The target is a haloacid dehalogenase superfamily protein from Corynebacterium (subfamily IA, variant 3, with DD or ED in the third motif).

Target sequence: MTALLFDLFGVLLTERTDAGRRRVERAIGADESMWPIYEELRPAYNVGDVSDERFWRQVQFRAGLDPIDIPEAVAADWESTSAEDPAMVALVRELIDARVRLGLLTNIPAGLAKQVRAKHGWIDSFDAVTMSCDIGVAKPDPRAFAVAAAALHAGPKELIYVDADPVNVAAANEAGWKAVLFTGPESVRKVLP

Starting nanobody, numbered sequentially along the chain: EVQLVESGGGLVQAGGSLRLSCAASGFTLDGLFATWYRQAPGKEREWVAAIVGEDELFYADSVKGRFTISRDNSKNTVYLQMNSLKPEDTAVYYCNVLVLPSRKSVLSYWGQGTQVTVSS

All structures, and the direction of every shift in binding, are computed predictions that no measurement has confirmed.

The first candidate carries F58R in the binder's CDR2 and ranks far lower than its parent, the starting design. Phe58 rests against the target's Pro142, Arg143 and Ala146, whereas the arginine version cannot be placed reliably. Losing the ring and bringing a positive charge near Arg143 may both hurt.

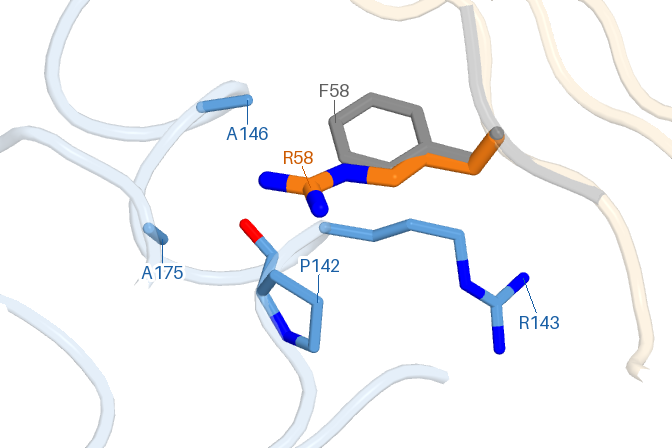
F58R beside target Pro142, Arg143 and Ala146, with the old side chain in gray, the new one in orange and target residues in blue. In every panel, a dashed line is a polar contact in that particular model; the text goes by what most predictions agree on, which may be fewer bonds.

With V106L in CDR3, the modelled interaction gets weaker. Val106 sits against target Asp134, while leucine only grazes target Ile135. A new contact between binder Lys104 and target Asp124 does not compensate, and the longer side chain seems to have the wrong shape.

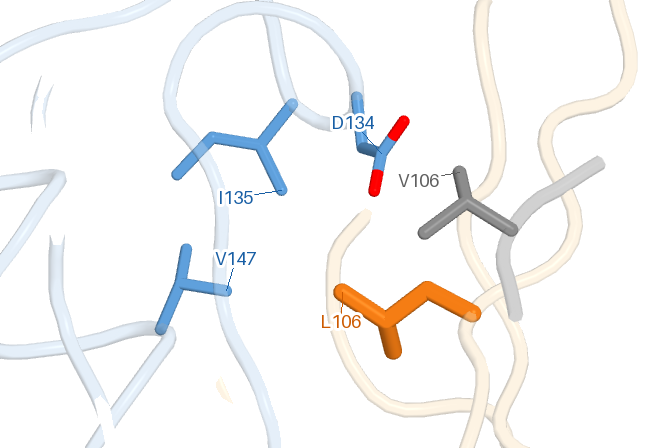
V106L with target Asp134, Ile135 and Val147.

L98P, also in CDR3, is far inferior by the score. The parent's Leu98 makes a hydrophobic contact with target Ile135, and no dependable complex emerges with proline. Proline has less reach and restricts the backbone, either of which could be responsible.

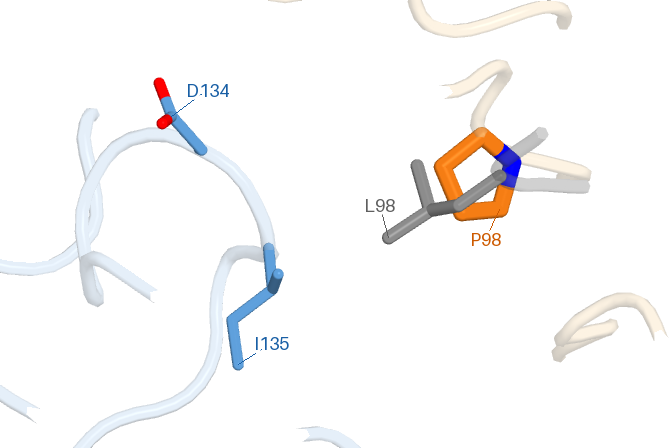
L98P near target Asp134 and Ile135.

At the same position, L98F ranks far lower. Phenylalanine is still hydrophobic, yet the binder's placement again becomes uncertain. Together the two changes suggest that the fit against target Ile135 depends on leucine's size and shape.

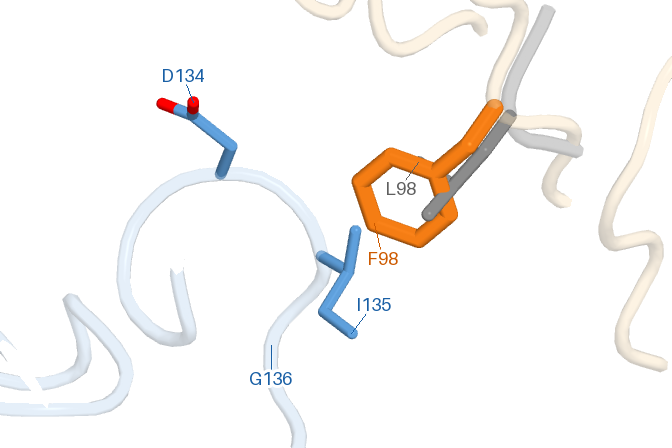
L98F near target Asp134, Ile135 and Gly136.

R103I in CDR3 makes the modelled interaction much weaker. Arg103 lies against target Asp127, Ala128 and His153, hydrogen bonds to His153 and the backbone of target Ala151, and pairs its own backbone with that of target Val129. Isoleucine yields no trustworthy pose, plausibly because its short, nonpolar side chain offers neither the reach nor the hydrogen bonds.

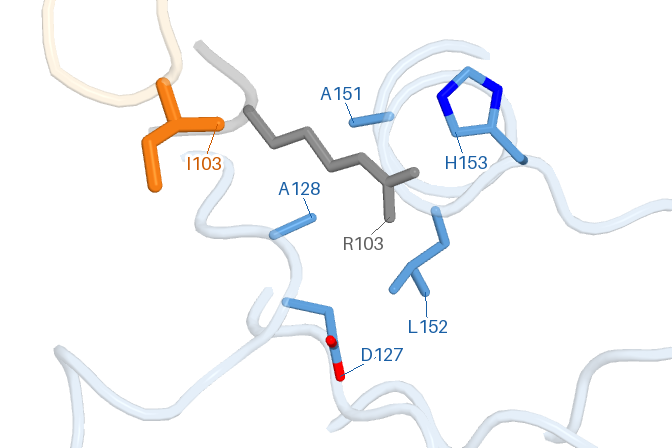
R103I among target Asp127, Ala128, Ala151 and His153.

V106F, still made on the starting design, ranks higher and becomes the parent. Where valine meets target Asp134, phenylalanine lies against target Thr130, Ile135 and Val147. The broad ring probably helps by covering this largely nonpolar patch, which spans a strand and two helices.

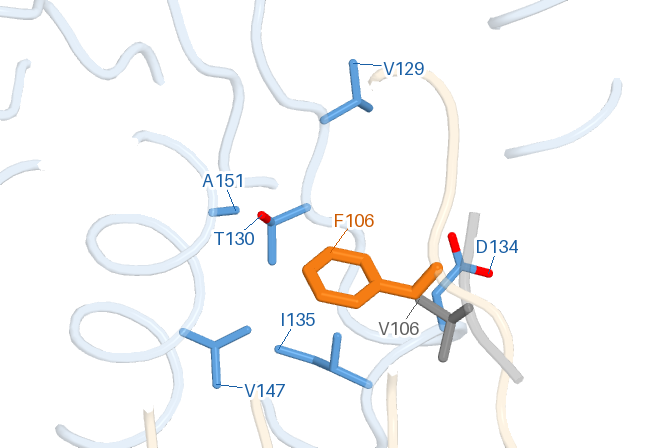
V106F with target Thr130, Asp134, Ile135 and Val147.

Adding G53L in CDR2 gives a candidate that is far inferior by the score. Leucine turns glycine's faint touch on target Ala150 into a full contact, but neighboring binder Val52 loses target Val147. The added bulk may displace the loop, or the backbone may need glycine's freedom.

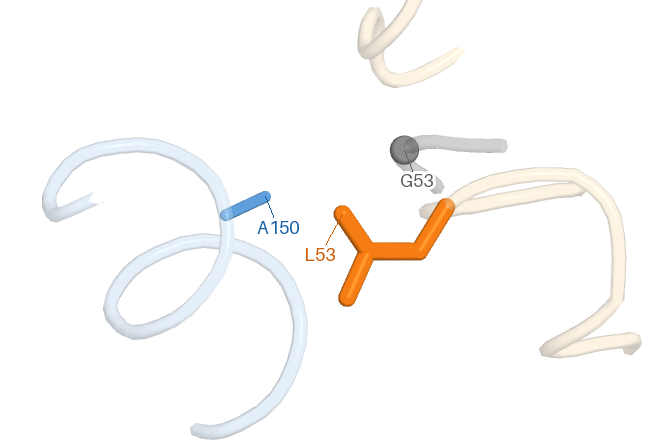
G53L next to target Ala150.

With K104G in CDR3, the modelled interaction gets stronger, and the change joins V106F in the parent. Lys104 has a backbone hydrogen bond to target Arg117. Glycine makes no lasting contact, but binder Ser105 now bonds to Arg117, while binder Phe33 trades target Val137 for Ala150. A more flexible loop may allow this arrangement, and removing a positive charge near Arg117 could also help.

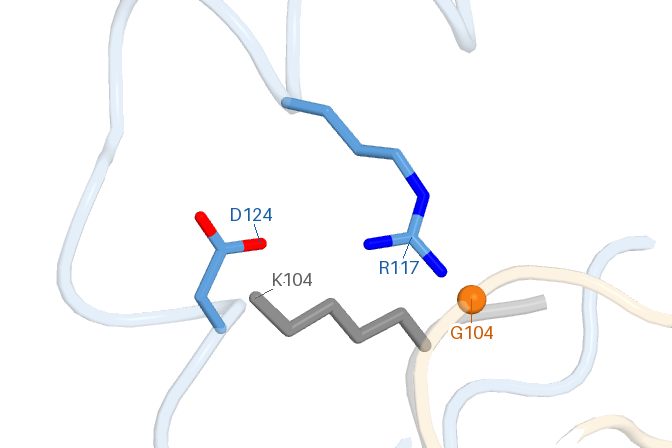
K104G with target Arg117 and Asp124.

E56D in CDR2 ranks about level with the parent and is not kept. Both acidic side chains merely brush target Ala146 and Trp177, so length seems to matter little at this edge. Binder Phe33 loses target Ala150 at no evident cost.

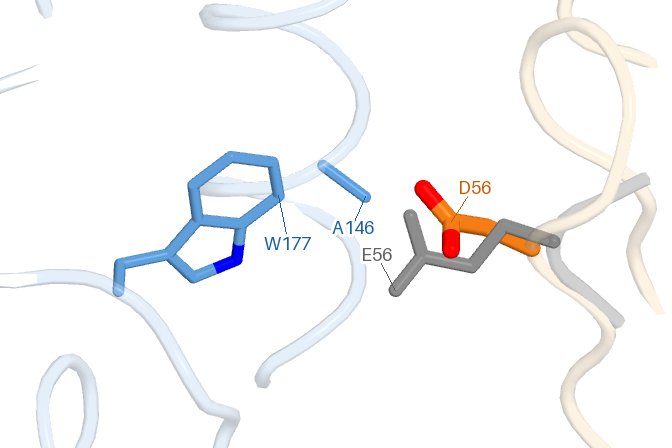
E56D beside target Ala146 and Trp177.

F106L is inferior by the score. The parent's Phe106 is seated against target Thr130, Ile135, Val147 and Ala151, whereas leucine only skims these and Val129. Since leucine also ranks below valine in the starting design, hydrophobic bulk alone is apparently not enough here.

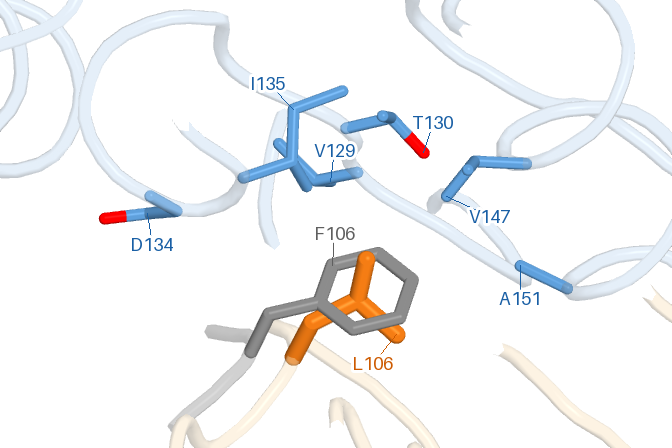
F106L with target Val129, Thr130, Ile135, Val147 and Ala151.

L100P in CDR3 leaves the modelled interaction about the same, and the parent keeps leucine. Proline gives up Leu100's contact with target Ala151. Binder Ser105 also loses its bond to target Arg117, binder Phe33 moves from target Ala150 to Val137, and binder Phe106 gains target Asp134. These gains and losses may roughly cancel.

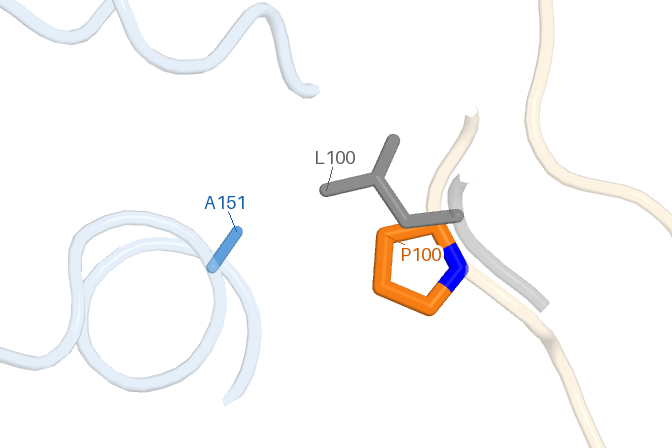
L100P next to target Ala151.

The F106H candidate ranks far lower. Histidine hydrogen bonds to the backbone of target Val129 and contacts Asp134 and Ile135, but lacks phenylalanine's close fit to Thr130, Val147 and Ala151. Elsewhere, binder Leu100 gains target Val147, while binder Phe33 and Ser105 lose target Ala150 and Arg117, respectively. A polar ring appears to suit this patch poorly, even when it finds a hydrogen bond.

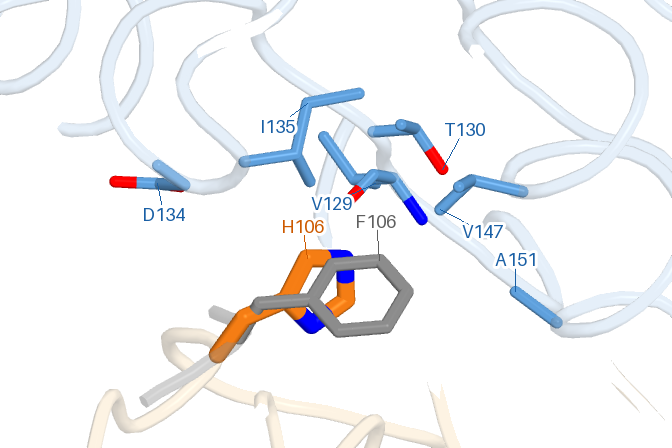
F106H among target Val129, Thr130, Asp134, Ile135, Val147 and Ala151.

F58M weakens the modelled interaction greatly. Methionine retains the contacts with target Pro142 and Arg143 but misses Ala146, and a new hydrogen bond from binder Arg103 to the backbone of target Asp124 does not offset this. Alongside F58R, the result suggests that this helix prefers a flat ring to a flexible chain, charged or not.

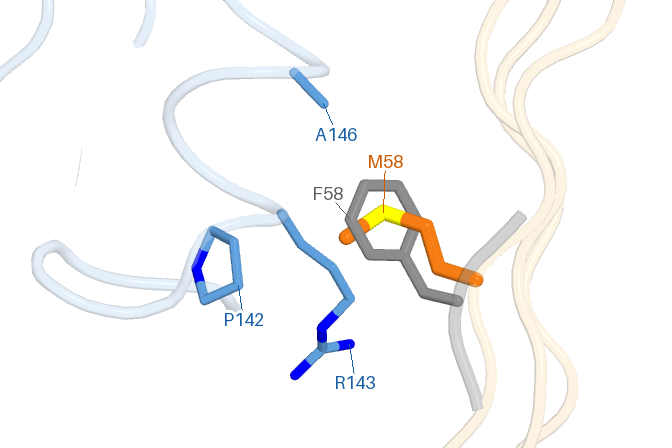
F58M beside target Pro142, Arg143 and Ala146.

S108Y in CDR3 is far inferior by the score. Serine and tyrosine alike hardly reach target Asp134. Binder Phe33 loses target Ala150 and binder Ser105 loses target Arg117, but the same losses accompany the neutral L100P, so the contacts do not explain the drop.

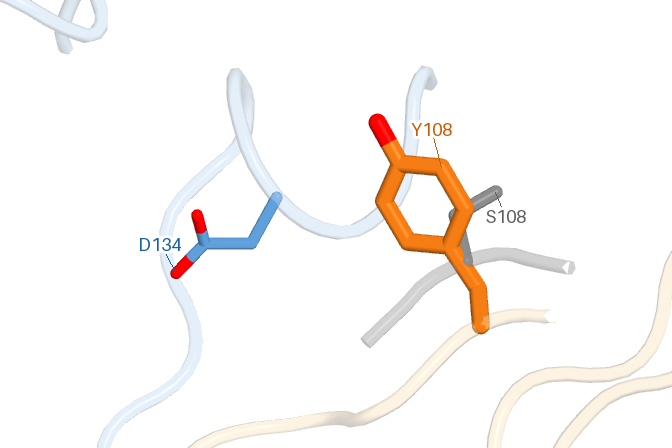
S108Y near target Asp134.

In CDR1, F33W ranks lower than the parent. Phe33 contacts target Val147 and Ala150, while tryptophan keeps Val147, leaves Ala150 and reaches Val137 and Arg143. The larger ring may fit less comfortably despite its wider reach.

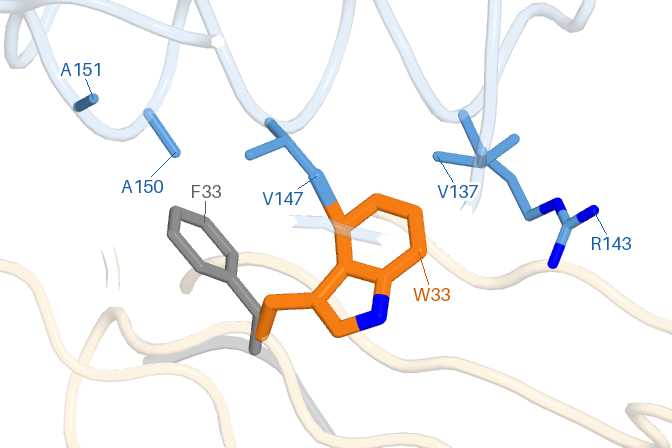
F33W with target Val137, Arg143, Val147 and Ala150.

G31P, also in CDR1, is superior by the score and is carried forward. Neither glycine nor proline holds a steady contact with the target. However, adjacent binder Leu32 now settles on target Ala150 and Ala151, and binder Phe33 shifts from Ala150 to target Val137. Proline probably acts indirectly, stiffening the loop in a shape that presents its hydrophobic neighbors.

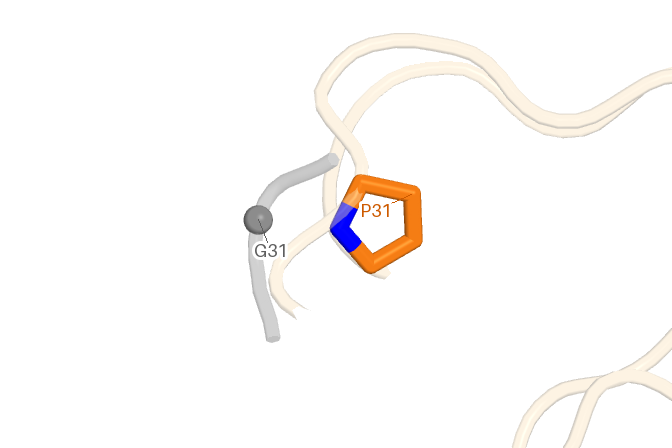
G31P, with no target residue near enough to be drawn.

The best design overall is G31P+K104G+V106F, which ranks far higher than the starting nanobody and has a confidently predicted interface.

Final sequence: EVQLVESGGGLVQAGGSLRLSCAASGFTLDPLFATWYRQAPGKEREWVAAIVGEDELFYADSVKGRFTISRDNSKNTVYLQMNSLKPEDTAVYYCNVLVLPSRGSFLSYWGQGTQVTVSS

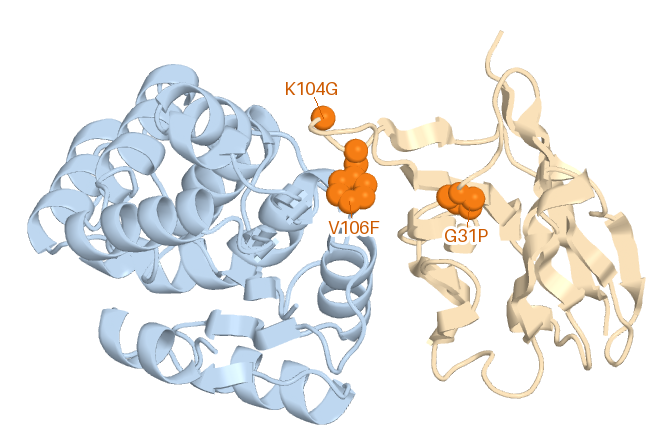
The whole final complex, with the target in pale blue, the binder in pale orange and the side chains that differ from the start as orange spheres.

For this target, the predictions favor a closely fitted, mostly hydrophobic binder surface. They call for a nonpolar aromatic ring at binder position 106 against target Thr130, Ile135 and Val147, and another at position 58 against target Pro142, Arg143 and Ala146. Binder Phe33, preferred over tryptophan, covers target Val137, Arg143 and Val147, and binder Leu98 suits target Ile135. The binder's Leu32, Val52 and Leu100 add aliphatic contacts along target Ala146, Val147, Ala150 and Ala151, and its framework Trp47 lies on target Arg143.

In the binder's loops, the predictions favor proline at 31, glycine at 53 and 104, and keeping Arg103 and Ser108, while positions 56 and 100 tolerate the changes tried. They argue against flexible chains in place of the rings at 58 and 106, a polar ring at 106, proline or phenylalanine at 98, isoleucine at 103, and extra bulk at 33, 53 or 108.